Designing a nanobody against a clostridial ribonuclease P protein

The target is the protein component of ribonuclease P from Clostridia: MTYNLYCIDLLQEVWGESEIIESLKKDSEFRRVYEEGRSTASSYLVLFWLKKGSDNNRFGFTVSKKVGTAVTRNKIKRRLKEIVRRWLSHLLKPGYDMVIIARPWVKSLNFYEIKQDLKKLFQEADLFTDRS

The starting nanobody binder, numbered sequentially along its chain: QVQLVESGGGLVQPGGSLRLSCAASGFTLSKYFNSWVRQAPGEGFEWVSSIFMNGGTLDGDSAKGRFTTSRDDAKNTLYLQMSNLQPEDTGVYYCATDELLMGDDESDSWGQGTQVTVSS

Modelled complex:
Amino acid sequence: MTYNLYCIDLLQEVWGESEIIESLKKDSEFRRVYEEGRSTASSYLVLFWLKKGSDNNRFGFTVSKKVGTAVTRNKIKRRLKEIVRRWLSHLLKPGYDMVIIARPWVKSLNFYEIKQDLKKLFQEADLFTDRS
Amino acid sequence: QVQLVESGGGLVQPGGSLRLSCAASGFTLSKYFNSWVRQAPGEGFEWVSSIFMNGGTLDGDSAKGRFTTSRDDAKNTLYLQMSNLQPEDTGVYYCATDELLMGDDESDSWGQGTQVTVSS
């Protein structure tokens, strides 16, 4: 019985990595979220969210050029996508278009610090599901 | 050509007030997310406040209760009204336009900065 715990851990790792983020694609979709949605921020990140009529969640990611080189910006973007991917379908309320903006100061944070900061913003936005 | 020009800095006594301005040319401020940031001598940049395209604002911890960010769309100018200034507020203040990019990463624009010095 206990040896299955290691298989469950491996399945959870694989399961999380198989989730696919649905993205915002057009400038008009980003603009609508900025203009019609709600927002919150920290020194490192900004979160916009907009409730819509469909059940799927979609995400946009923007990284300030002042963070650094394209390599550094892509690394930050990948970290944000990884954090969000682990939250899909299990932890997030459905039906939102969301945009996450990485501010220049985010480059001073490690992965765990970015995750905790983003989690705080999602908690402030009430985007996590209830667990009762 | 895109430009941001900050002004309104100067020397002020503790408890005093200043109004900073940031005039934009070559683009429309209200189409972007705009921010005030500052840098004290020997320190990194600190976020002060931001204003969204719809006029809503967010304040950093250092700004809450003392500073007010606003934008005059007709003049294409961003403002920071600072009150109850303290020596810790000394630094160079920059305005930045965060281009909220659609499908691509684009650079923010920053001005040259304006010096604020708070001392007796």

All structures and outcomes here are computed predictions, and none has been tested by experiment.

The starting design has no reliable pose, so its contacts are unknown. Would F33N, in the binder's CDR1, be a gain or a loss for predicted binding?

Result: A loss. No pose emerges to explain it, and the starting design remains the incumbent, the best so far.

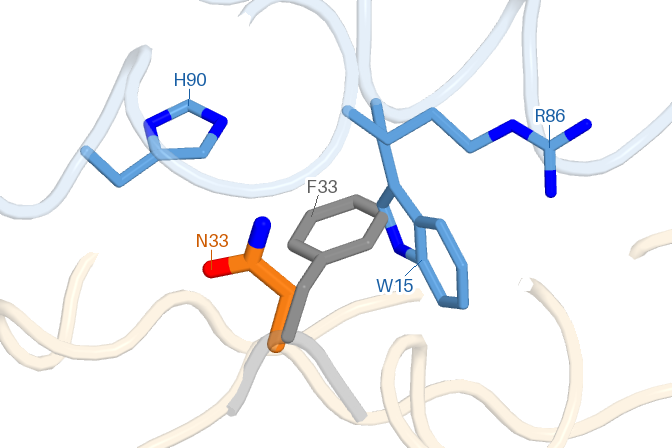
F33N near target Trp15, Arg86 and His90, with the old binder overlaid on the new pose (old side chain gray, new orange, target blue). Dashes in these pictures mark polar contacts in a single prediction; some don't hold up in repeat predictions, and the text doesn't count them.

If the incumbent acquires D98E in CDR3, which way does predicted binding move?

Result: Upward, and Glu98 is kept. It forms a salt bridge with target Arg103, probably helped by its longer reach.

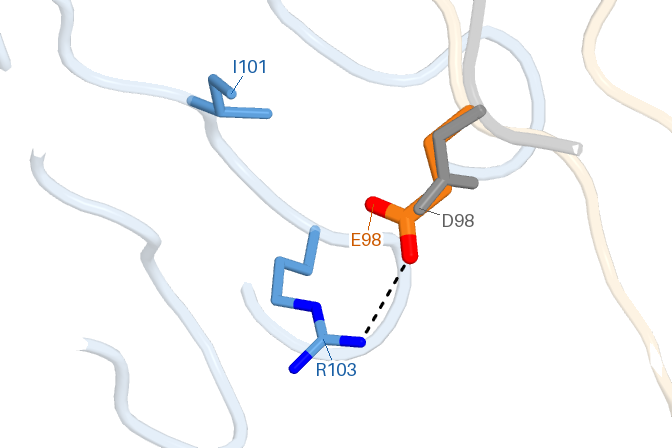
D98E with target Ile101 and Arg103.

Binder Phe33 now rests on target Val46. Which direction does modelled affinity take with F33W?

Result: Downward. The pose becomes uncertain, perhaps because the larger ring does not fit, and Phe33 stays.

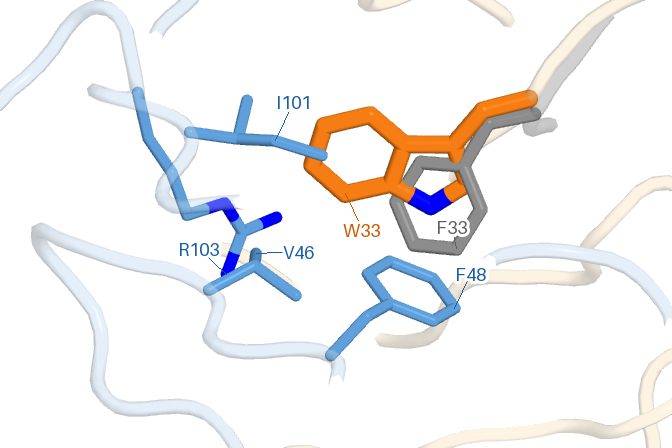
F33W with target Val46, Phe48, Ile101 and Arg103.

Binder Leu58 in CDR2 lies against target Thr40 and Ala41, Glu99 grazes target Thr62, and Leu101 meets target Asp27. Are L58N, E99I and L101A bad news for predicted binding?

Result: No, it rises, and all three are kept. Asn58 only brushes Thr40 and Ala41, Ile99 has no stable contact, and Ala101 lightly touches target Asp27, Phe30, Tyr34 and Thr62. Binder Phe33 and Met102 gain packing, but hydrogen bonds to target Tyr34 and Lys65 disappear. These contacts do not readily explain the gain.

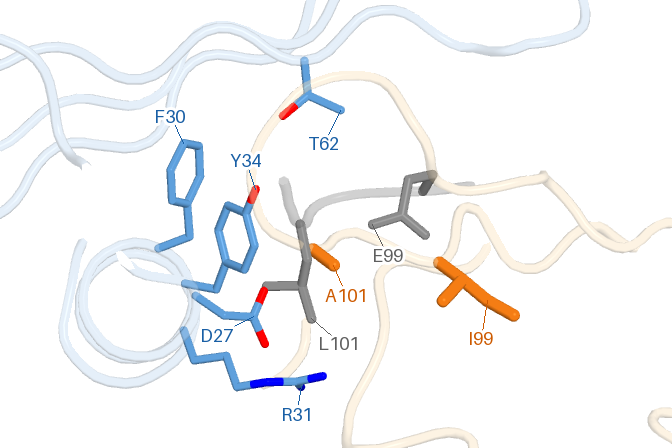
L101A and E99I with target Asp27, Phe30, Arg31, Tyr34 and Thr62.

Binder Phe52 in CDR2 covers target strand residues Ser39, Thr40 and Phe48. Would F52Y be a predicted gain or loss?

Result: A gain, carried forward. The pose shifts, putting Tyr52 against target Val46 and Phe48, while binder Asn54 hydrogen-bonds to the backbone of target Tyr34 and Gly37. The added hydroxyl may favor this seating, although binder Phe33 and Phe45 give up some packing.

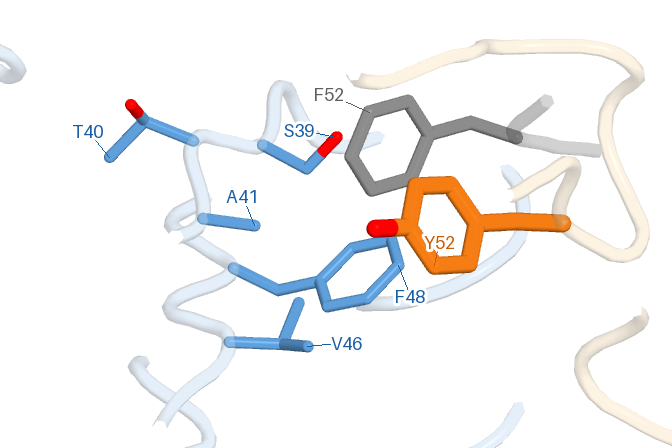
F52Y with target Ser39, Thr40, Ala41, Val46 and Phe48.

Binder Phe33 now touches target Tyr34, Phe48 and Ile101, Tyr52 covers Val46 and Phe48, and Asn58 hydrogen-bonds to target Ser39. Where does predicted binding go if the incumbent acquires F33N, Y52Q and N58R?

Result: Far downward, with no dependable pose. Removing two rings from a hydrophobic patch may be costly, but the substitutions cannot be separated.

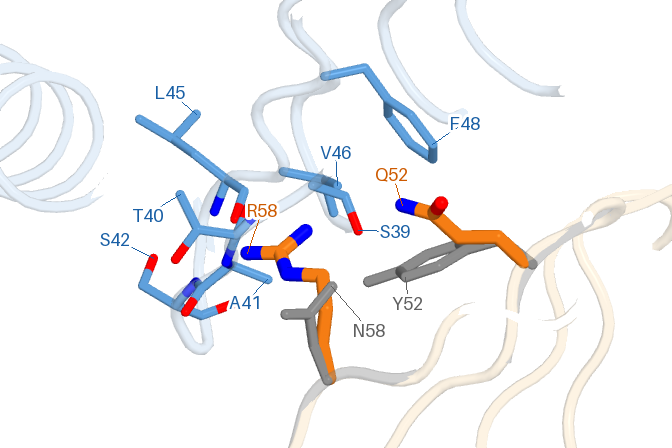
N58R and Y52Q overlaid on the earlier pose, near target Ser39, Thr40, Ala41, Val46 and Phe48.

Binder Thr97 has no stable contact, Glu98 pairs with target Arg103, and Ile99 grazes target Thr62 and Ile101. Which way does modelled affinity move with T97E, E98Y and I99Q?

Result: Downward, so the incumbent stands. Glu97 finds no partner, Tyr98 only brushes target Ser64 and Arg103, and Gln99 skims Thr62. The lost salt bridge is a plausible cause.

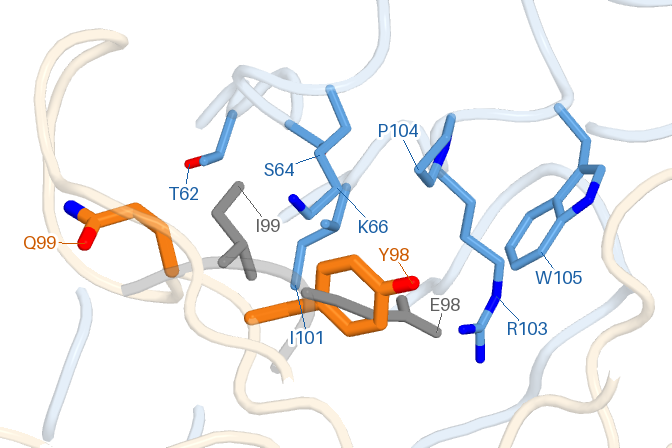
E98Y and I99Q with target Thr62, Ser64, Ile101 and Arg103.

Binder Tyr52 still sits on target Val46 and Phe48. Is Y52L bad news for predicted binding?

Result: Yes, it suffers, and Tyr52 stays. Leu52 contacts target Ser39 and Phe48, leaving Val46 to binder Phe33. Hydrophobic bulk alone seems insufficient here.

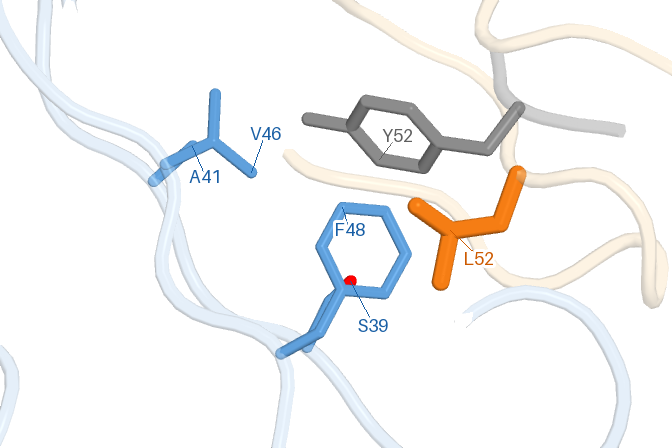
Y52L with target Ser39, Ala41, Val46 and Phe48.

Binder Asn54 bonds to the backbone of target Tyr34 and Gly37 and leans on Glu35. Binder Ile99 touches the target only lightly, and Ser109 has no lasting contact. Would N54L, I99T and S109F be a predicted gain or loss?

Result: A large loss. Leu54 merely grazes Glu35, Thr99 and Phe109 find no stable partners, and binder Asn58 loses its bond to target Ser39. Leucine's side chain cannot hydrogen-bond, which probably contributes.

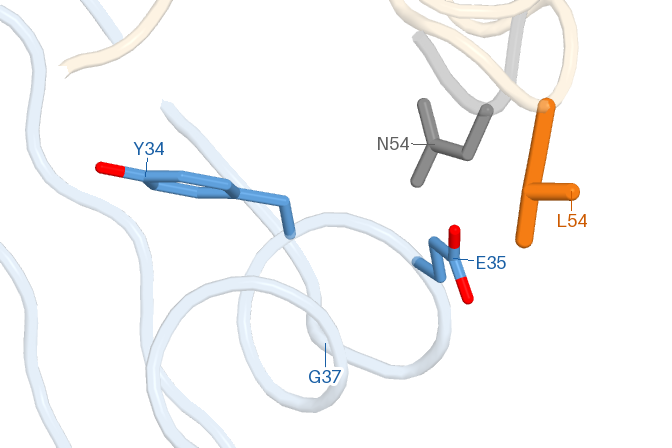
N54L with target Tyr34, Glu35 and Gly37.

Binder Phe33 and Ala101 both rest on target Tyr34, and Ile99 skims target Thr62 and Ile101. If the incumbent acquires F33L, I99G and A101D, where does predicted binding go?

Result: Far downward, and the pose is uncertain. A charge beside an aromatic ring or a more flexible CDR3 could be responsible.

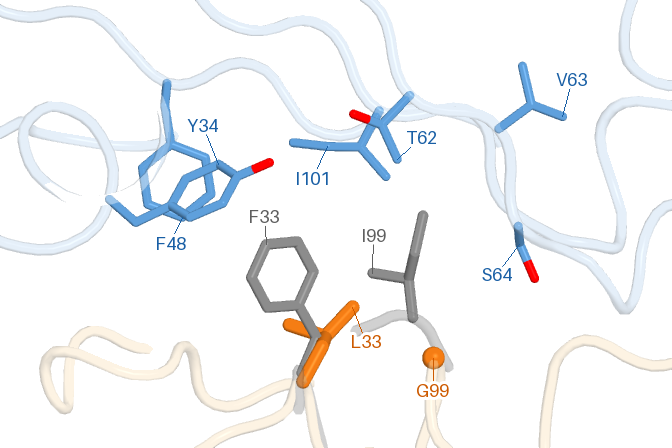
F33L and I99G overlaid on the earlier pose, near target Tyr34, Phe48, Thr62 and Ile101.

Binder Ser35 brushes target Arg103, Asn54 holds the target backbone beside Glu35, and Met102 grazes target Asp27 and Arg31. Which direction does modelled affinity take with S35G, N54D and M102L?

Result: Steeply downward, without a reliable pose. Aspartate lacks asparagine's hydrogen-bond donor and might be repelled by Glu35, though it is not tested alone.

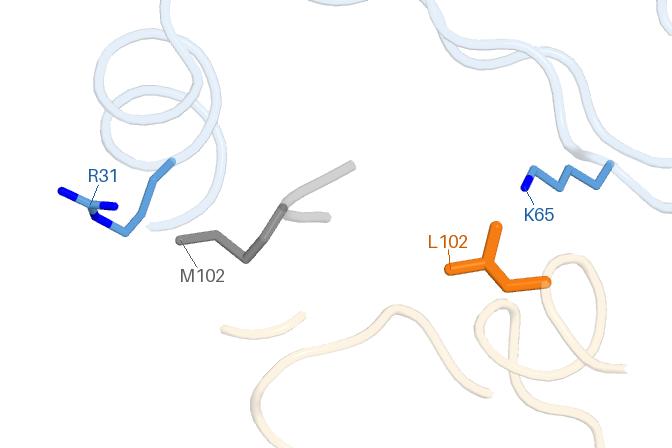
M102L overlaid on the earlier pose, near target Arg31 and Lys65.

Binder Ser35, Tyr52 and Asn54 still meet target Arg103, Phe48 and Glu35, respectively. Are S35K, Y52F and N54P bad news for predicted binding?

Result: Yes, it falls sharply and no clear pose remains. Lysine may repel Arg103, phenylalanine undoes an earlier gain, and proline cannot donate hydrogen bonds, so any could contribute.

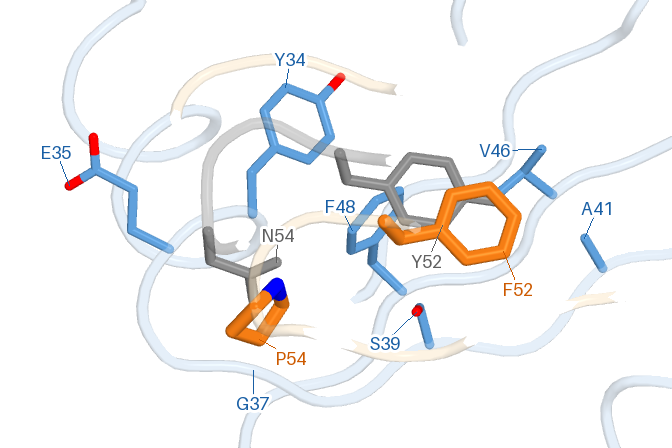
Y52F and N54P with target Tyr34, Glu35, Gly37, Ser39, Val46 and Phe48.

Binder Gly56 in CDR2 has no stable target contact. Would G56Q be a predicted gain or loss?

Result: A gain, and Gln56 joins the incumbent. It hydrogen-bonds to the backbone of target Gly37 and Ser39 and to the Ser39 side chain, and lies against Arg38. A long amide apparently reaches polar groups that glycine leaves unused. Binder Phe45 and Trp110 also gain packing on target Trp105 and Lys66, respectively.

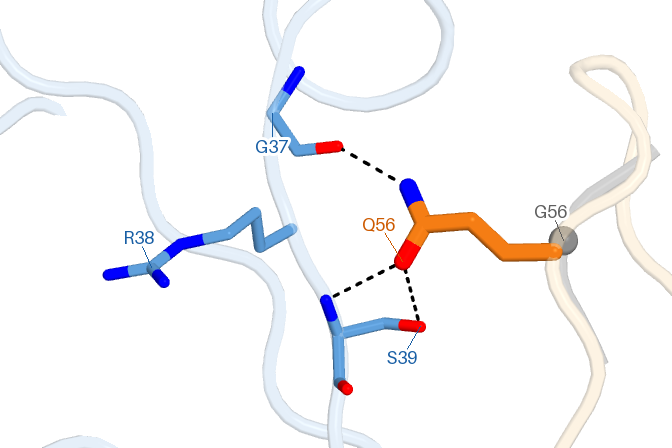
G56Q with target Gly37, Arg38 and Ser39.

Binder Tyr52 now spans target Ser39, Val46 and Phe48. If the incumbent acquires Y52N, where does predicted binding go?

Result: It stays about flat, and Tyr52 is retained. Asn52 hydrogen-bonds to Ser39, while binder Phe33 and Met53 take up Val46 and Phe48. These gains may offset the missing ring and other lost contacts.

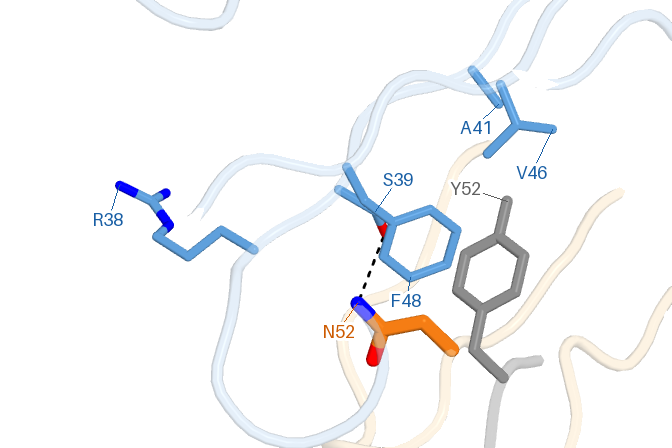
Y52N with target Arg38, Ser39, Ala41, Val46 and Phe48.

Binder Met53 in CDR2 rests on target Tyr34. Which way does modelled affinity move with M53I?

Result: It hardly moves, and Met53 stays. Ile53 also meets Tyr34, suggesting that either hydrophobic side chain serves, although some framework contacts with target Trp105 and Lys66 drop away.

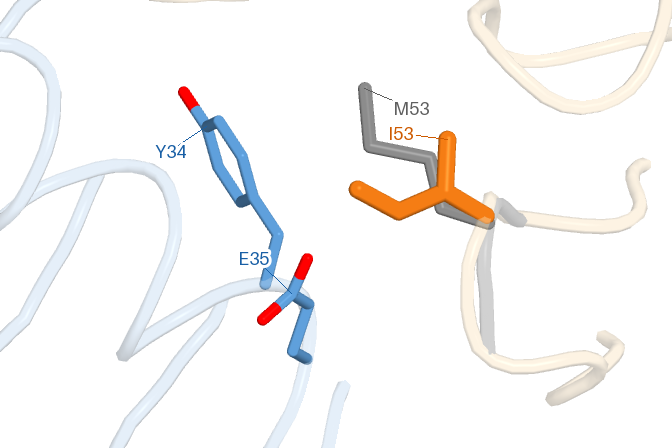
M53I with target Tyr34 and Glu35.

Binder Phe33 touches target Tyr34, Phe48 and Ile101, while CDR3 residues Met102 and Asp108 meet target Phe30 and Lys66, respectively. Are F33N, M102P and D108E bad news for predicted binding?

Result: No, it rises, and all three are kept. Asn33 only brushes its old partners, Pro102 stays on Phe30, and Glu108 hydrogen-bonds to target Ser64 and Lys65. Glutamate's reach and proline's stiffness may help, but neither is isolated. F33N lost on its own in the starting design, so its effect may depend on context, or the other two may outweigh it.

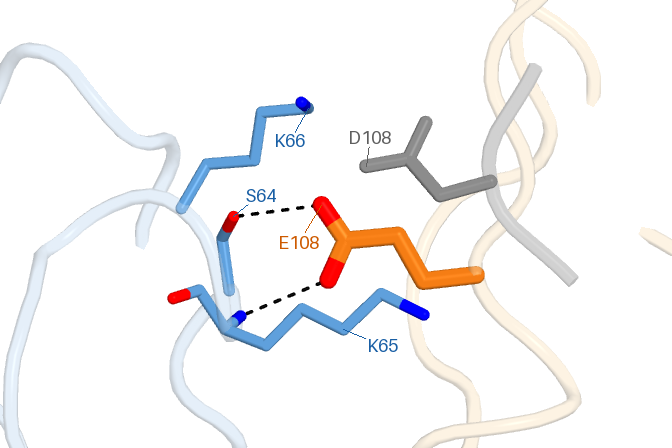
D108E with target Ser64, Lys65 and Lys66.

Binder Tyr52 covers target Ser39, Val46 and Phe48, Asn58 bonds to Ser39, and Glu98 pairs with target Arg103. Would Y52S, N58S and E98Y be a predicted gain or loss?

Result: A large loss, with no trustworthy pose. Shortening two contacting side chains while removing the salt bridge probably takes away too much.

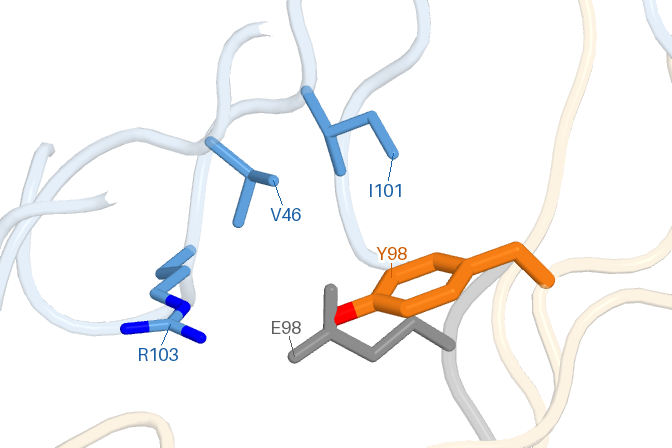
E98Y with target Val46, Ile101 and Arg103.

The best design carries F33N, F52Y, G56Q, L58N, D98E, E99I, L101A, M102P and D108E. It is predicted to bind far better than the start, with a confidently modelled interface: QVQLVESGGGLVQPGGSLRLSCAASGFTLSKYNNSWVRQAPGEGFEWVSSIYMNGQTNDGDSAKGRFTTSRDDAKNTLYLQMSNLQPEDTGVYYCATEILAPGDDESESWGQGTQVTVSS

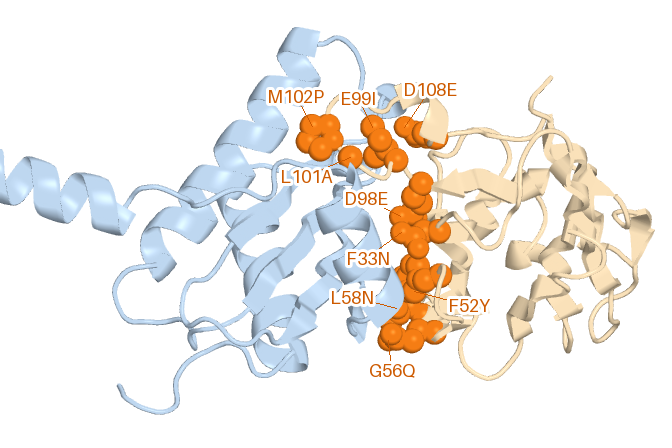
The final complex, with the target pale blue, the binder pale orange and side chains that differ from the start as orange spheres.

The predictions favor a binder with glutamate at 98 to pair with target Arg103, tyrosine at 52 over target Val46 and Phe48, and glutamine at 56 to bond with target Ser39. Each improves predicted binding as a single substitution, though asparagine does about as well at 52. Binder Asn54 and Asn58 add amides along the same polar stretch, from target Tyr34 to Ser39.

With less direct evidence, they favor hydrophobic side chains at binder 53 and 100 against target Tyr34, and compact Ala101 and Pro102 against target Phe30. Acidic binder Asp105 and Glu108 suit the target's Ser64, Lys65 and Arg73, while framework Val37, Phe45, Trp47 and Trp110 gather around target Trp105.

The predictions disfavor tryptophan at binder 33 and leucine or phenylalanine at 52. Every design that replaces Asn54 or Glu98 also fares worse, though always with other substitutions present.